# Shaping a minibinder for a PEP-CTERM protein

The target is a bacterial PEP-CTERM sorting domain-containing protein: MKTKMRFLRLALFAWLTLCLPAGSWAAITVYFSPQDPVVPVGETFTVDLLADMPTDTVLGWGLDVSFDPSVLSLVEPPAIGPLWTPAPFTMDGDGLAGLAFPLPITGNNILLATLKFEALDPGLSDLLAGATLGDLTEGFPLATGGFAQVNYTAGSVNAVPVPGALLLFGSGLAGLLGLRKRSRK

The starting design is a 65-residue minibinder: DEGVIFFIFSQFAESEEEAEEYEKNVKKYVKKHGPEVSPLKVYEEFMEAYENGDYKEYAKNLGKQ

Here is the predicted structure of the unmutated complex.
Amino acid sequence: MKTKMRFLRLALFAWLTLCLPAGSWAAITVYFSPQDPVVPVGETFTVDLLADMPTDTVLGWGLDVSFDPSVLSLVEPPAIGPLWTPAPFTMDGDGLAGLAFPLPITGNNILLATLKFEALDPGLSDLLAGATLGDLTEGFPLATGGFAQVNYTAGSVNAVPVPGALLLFGSGLAGLLGLRKRSRK
Amino acid sequence: DEGVIFFIFSQFAESEEEAEEYEKNVKKYVKKHGPEVSPLKVYEEFMEAYENGDYKEYAKNLGKQ
Repeated sequence: MKTKMRFLRLALFAWLTLCLPAGSWAAITVYFSPQDPVVPVGETFTVDLLADMPTDTVLGWGLDVSFDPSVLSLVEPPAIGPLWTPAPFTMDGDGLAGLAFPLPITGNNILLATLKFEALDPGLSDLLAGATLGDLTEGFPLATGGFAQVNYTAGSVNAVPVPGALLLFGSGLAGLLGLRKRSRK
Repeated sequence: DEGVIFFIFSQFAESEEEAEEYEKNVKKYVKKHGPEVSPLKVYEEFMEAYENGDYKEYAKNLGKQ
């Protein structure tokens, strides 16, 4: 009795692991564009959060977005893409949602949201999108029922210092060149 | 599908109390119609009610259908 139950569990486990690769093909990929920008400190810039949904048709989406607040700051609330009805009660950088109305949405390169950042200090910040496990307000609900399997591709932002001496030197050189040109007249 | 239907309603809940009410009503609806009930019909009806300003009434009555 005990030995038969152990063999049955092992056989089921092996059978299930052999079937898992077929179910691991995510129907939806969420990603950032540009994926890995390099941005000078002090500059504002935008990053688009996009989805490829070639086979799934969704009723909406809800995601968290995270980044390093010591390197980046959102300068305004995220702009939900034009294909979506924005969820009325989520406006921060870690709670984004949109609803597909009047019709469910499918397709590739679908804009979910645009994030506008300022680079605060030098450093590398990851950009991560995801759904909190067990949070039914997050994920990609399907028109056919259930939630899509989603592959979340990370992005990053490399905030680089702007050489202060180079900026001062350039403006001074431009001034000297301007004086020299006037003197030649 | 209870999760999908709750996802829709949760985006319009203004308080935890309202979200709890919606969850209870969704559970009643799914229990009555079965776990395979299509979320698309509920989605379309709720969004139409939202456009008409009636979505809170629709959500309160969901479990009675």

The site combines strand residues such as the target's Trp61 and Leu99 with loops bearing Phe101 and Phe147. The binder meets it mainly through helices 1 and 3. All structures and binding effects here are computed estimates, untested by experiment. Each variant is compared with the template, the best design so far.

## Helix 1 against the strands

Does F7R make the binder less sticky in the model? Yes, much less. The binder's Phe7 lies against the target's Gly60, Trp61, Gly62, Leu99, Thr137, Glu138, Pro141 and Phe147. Arginine yields no reliable docking, perhaps because a flexible, charged chain suits this largely nonpolar pocket poorly.

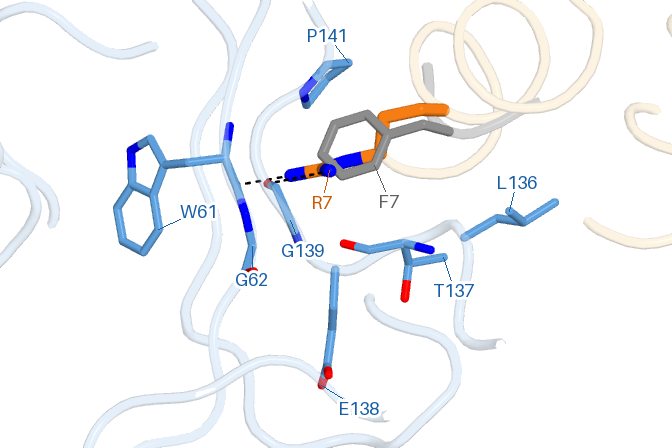
F7R near the target's Trp61, Thr137 and Pro141, with the old side chain gray, the new one orange and target residues blue. In every panel, a dashed line is a polar contact in that particular model; the text goes by what most predictions agree on, which may be fewer bonds.

What happens to predicted binding with F7L? It falls sharply. Leucine keeps the position nonpolar, yet the binder again finds no dependable placement. The pocket seems to need phenylalanine's size and flat shape too.

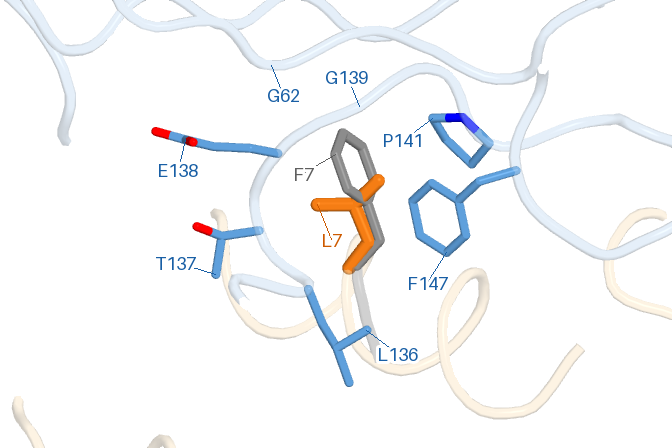
F7L overlaid on the template's pose, near the target's Gly62, Pro141 and Phe147.

## Helix 3 and the surface around Phe101

Is modeled binding preserved, improved or reduced after P39V with Y43S? Greatly reduced. In the template's helix 3, Pro39 touches the target's Gly145, while Tyr43 meets Leu59 and hydrogen-bonds to the Ala100 backbone. The variant's position is uncertain, and neither swap can be blamed alone.

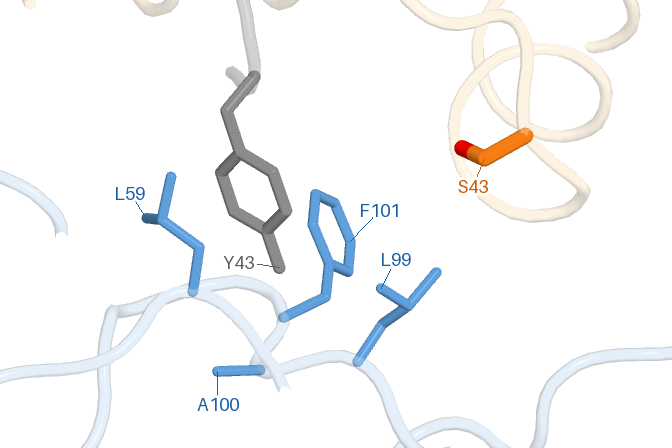
Y43S overlaid on the template's pose, near the target's Leu59, Ala100 and Phe101.

Would M47F loosen the predicted grip? No, it tightens, and this variant becomes the template. The binder's Met47 touches only the target's Phe101, whereas phenylalanine reaches Pro102 as well. Binder residues Tyr43 and Phe46 also join Phe101 as Glu51 leaves it, suggesting a favorable cluster of aromatic rings.

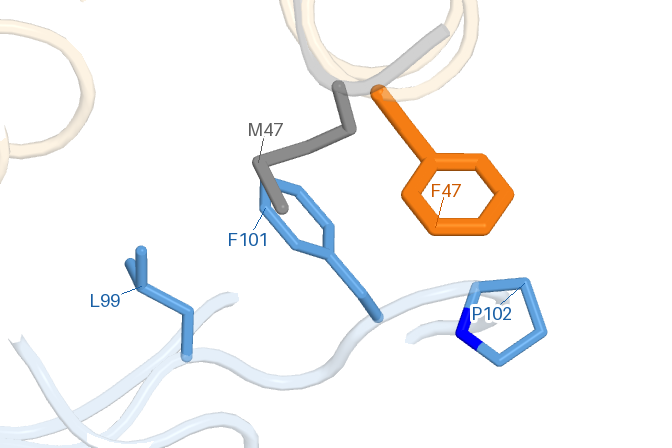
M47F beside the target's Leu99, Phe101 and Pro102.

Does E16F with Y50I enhance predicted affinity? No, it is greatly diminished. In helix 2, Glu16 rests on the target's Met91, which phenylalanine only grazes. In helix 3, isoleucine gives up Tyr50's contacts with the target's Thr85 and Phe101. The binder's Phe46 also leaves Phe101, so a disrupted cluster may contribute.

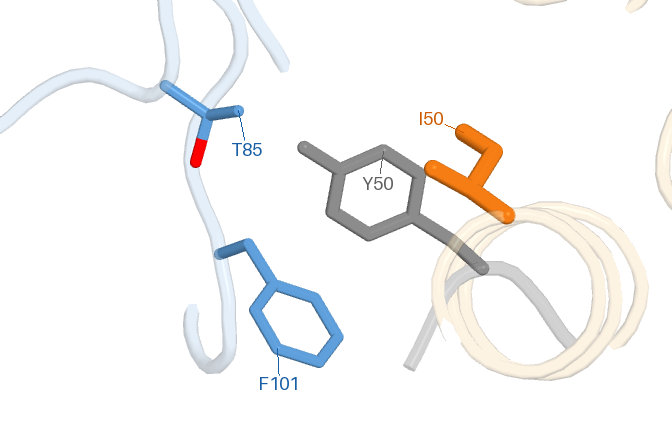
Y50I beside the target's Thr85 and Phe101.

Is the binder expected to be less sticky with F12V and Y43I? Yes, far less. Helix 1's Phe12 spans the target's Pro88, Leu99 and Phe101, while valine just brushes Pro88. Isoleucine at 43 keeps Leu59 but loses tyrosine's contacts with Phe101 and Pro104 and its backbone hydrogen bonds. Two rings go at once, so their effects cannot be separated.

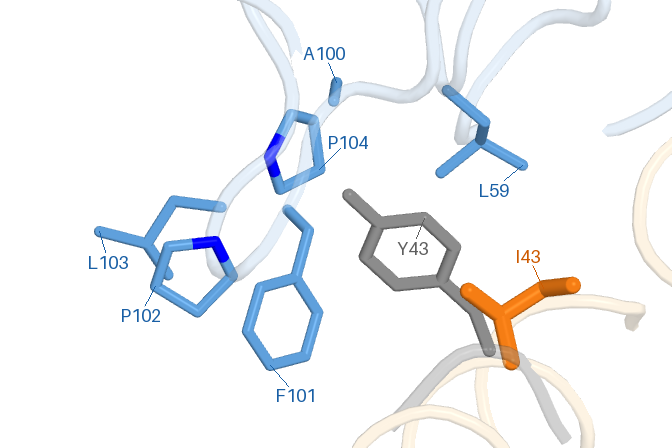
Y43I beside the target's Leu59, Phe101 and Pro104.

What happens to computed binding with F12R? It drops steeply. Arginine keeps the target's Leu99 and hydrogen-bonds to the Pro86 backbone, but loses Pro88 and Phe101. The binder's Gln11 also trades its backbone partner, Thr137, for Trp61. New polar bonds apparently cannot replace the ring's packing.

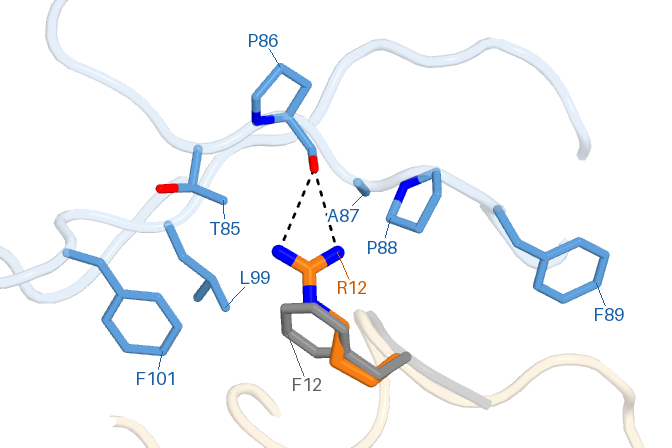
F12R beside the target's Pro86, Pro88, Leu99 and Phe101.

Is predicted binding preserved, improved or reduced following Y43S with E44T? Improved, and both swaps enter the template. Serine keeps only the target's Leu59, shedding tyrosine's other packing and hydrogen bonds, and position 44 has no lasting contact before or after. The binder's Ile8 now reaches Leu59, and Leu40 moves from Ala143 to Pro104, so the helices may sit better. Y43S fared badly alongside P39V, before Phe47 was present, so its effect may depend on its surroundings.

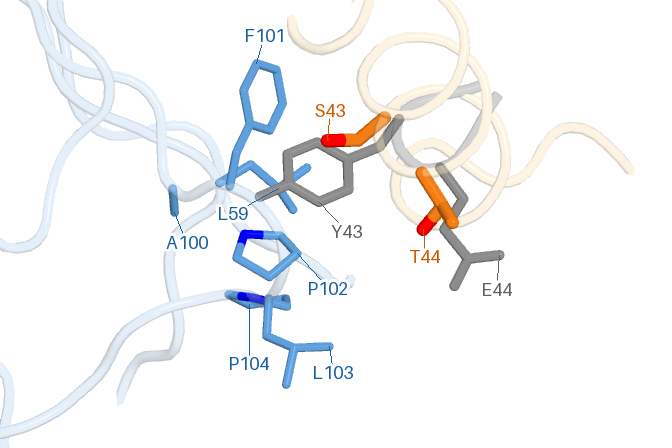
Y43S and E44T, with the target's Leu59, Phe101 and Pro104.

## The rim and helix 2

Would L40E weaken the modeled grip? No, it stays about the same, and the template stands. Glutamate touches the target's Pro104 as leucine does, although the binder's Ile8 slips off Leu59. This helix 3 position probably leaves a charge exposed to water.

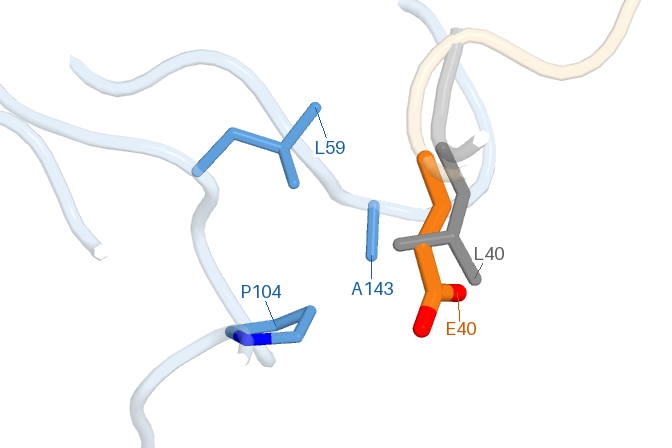
L40E near the target's Leu59, Pro104 and Ala143.

Does E20K with N25S show enhanced affinity in the prediction? Yes, and the pair is carried forward. Neither helix 2 position holds a contact with the target before or after, so contacts do not explain the gain. A shift in the binder's charge or folding is possible.

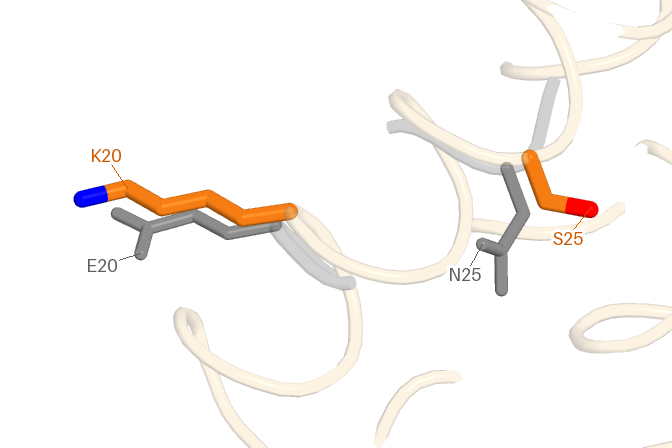
E20K and N25S, with no target residue near enough to draw.

## The aromatic pocket and Leu59

Do F7W and F46L make the binder less sticky in the model? Yes, less sticky. Tryptophan keeps most of Phe7's partners and hydrogen-bonds to the target's Thr137 backbone, but loses Gly62. Leucine at 46 still touches Phe101, while the binder's Ile8 and Ser43 both leave Leu59. The larger ring may shift helix 1, though either swap could be responsible.

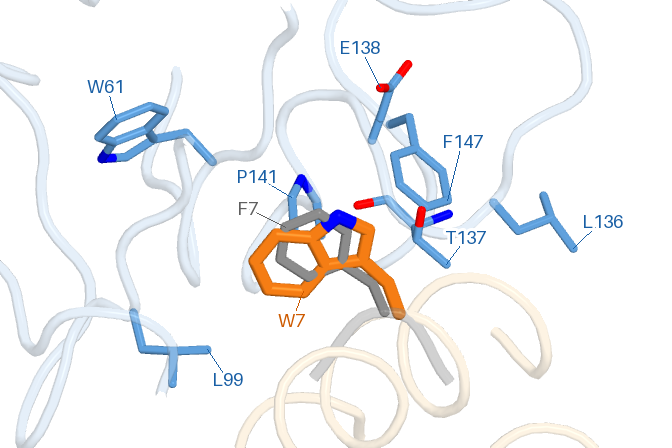
F7W beside the target's Trp61, Thr137 and Phe147.

What happens to expected binding with I8A? It declines sharply. Alanine lacks Ile8's reach to the target's Leu59, and the binder's Phe12, Glu14 and Ser43 lose Phe101, Phe89 and Leu59, respectively. L40E lost the Ile8 contact without evident cost, so isoleucine's bulk probably also braces its neighbors.

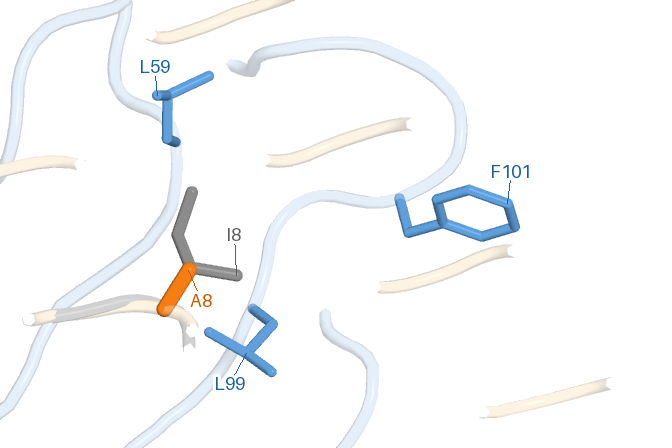
I8A near the target's Leu59, Leu99 and Phe101.

## The flanking loops

Is computed binding preserved, improved or reduced after L40E with E51Q? Roughly preserved, so neither swap is kept. Glutamate at 40 retains the target's Pro104 and adds Leu59, while position 51 stays out of steady contact. Extra touches need not mean a gain.

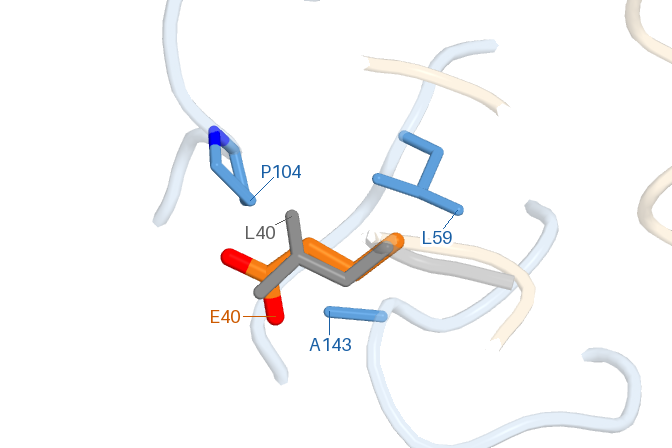
L40E near the target's Leu59, Pro104 and Ala143.

Would E14K with E16K loosen the predicted grip? No, it holds about level, and the template is unchanged. Lysine at loop position 14 rests on the target's Phe89 as glutamate does, while position 16 lets go of Met91. Neither acidic charge appears essential.

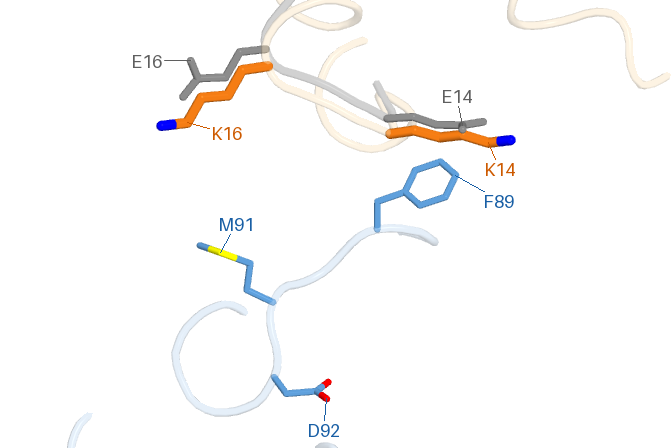
E14K and E16K near the target's Phe89, Met91 and Asp92.

## Helix 1 beside Thr137

Does F7E with Q11N raise predicted affinity? No, it is far lower, with no convincing bound arrangement. Glutamate replaces the pocket's ring with a charge. Asparagine shortens Gln11, which touches the target's Ala87 and Leu99 and hydrogen-bonds to the Thr137 backbone. Losing Phe7 could suffice, so the effect of Q11N is unknown.

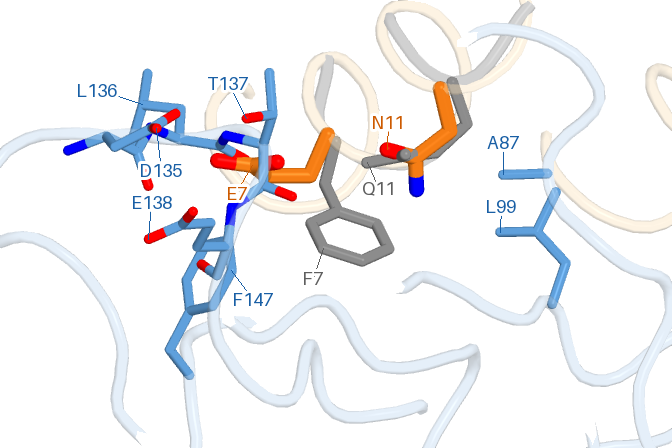
F7E and Q11N overlaid on the template's pose, near the target's Ala87, Leu99 and Thr137.

## What this target wants

The best design carries E20K, N25S, Y43S, E44T and M47F, and is predicted to bind far better than the start, with a confidently modeled interface: DEGVIFFIFSQFAESEEEAKEYEKSVKKYVKKHGPEVSPLKVSTEFFEAYENGDYKEYAKNLGKQ

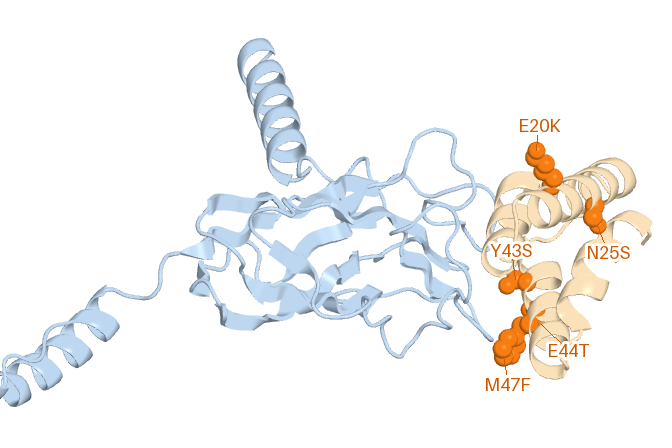
The final complex, with the target pale blue, the binder pale orange and side chains changed from the start as orange spheres.

The predictions favor nonpolar packing from two binder helices. On helix 1, they favor phenylalanine at 7 for the target's Trp61 pocket, a bulky hydrophobic residue at 8 beside Leu59, and phenylalanine at 12 across Pro88, Leu99 and Phe101. Gln11 supplies a backbone hydrogen bond, though it is never varied alone.

On helix 3, they favor phenylalanine at 47 against the target's Phe101 and Pro102. Keeping rings at 46 and 50 looks prudent, although both are changed only in pairs. Serine suits 43 alongside Thr44 and Phe47, and positions 14, 16 and 40 tolerate charge. The models argue against charged residues at 7 or 12, shrinking 7 or 8, and trading aromatic packing there for a new hydrogen bond.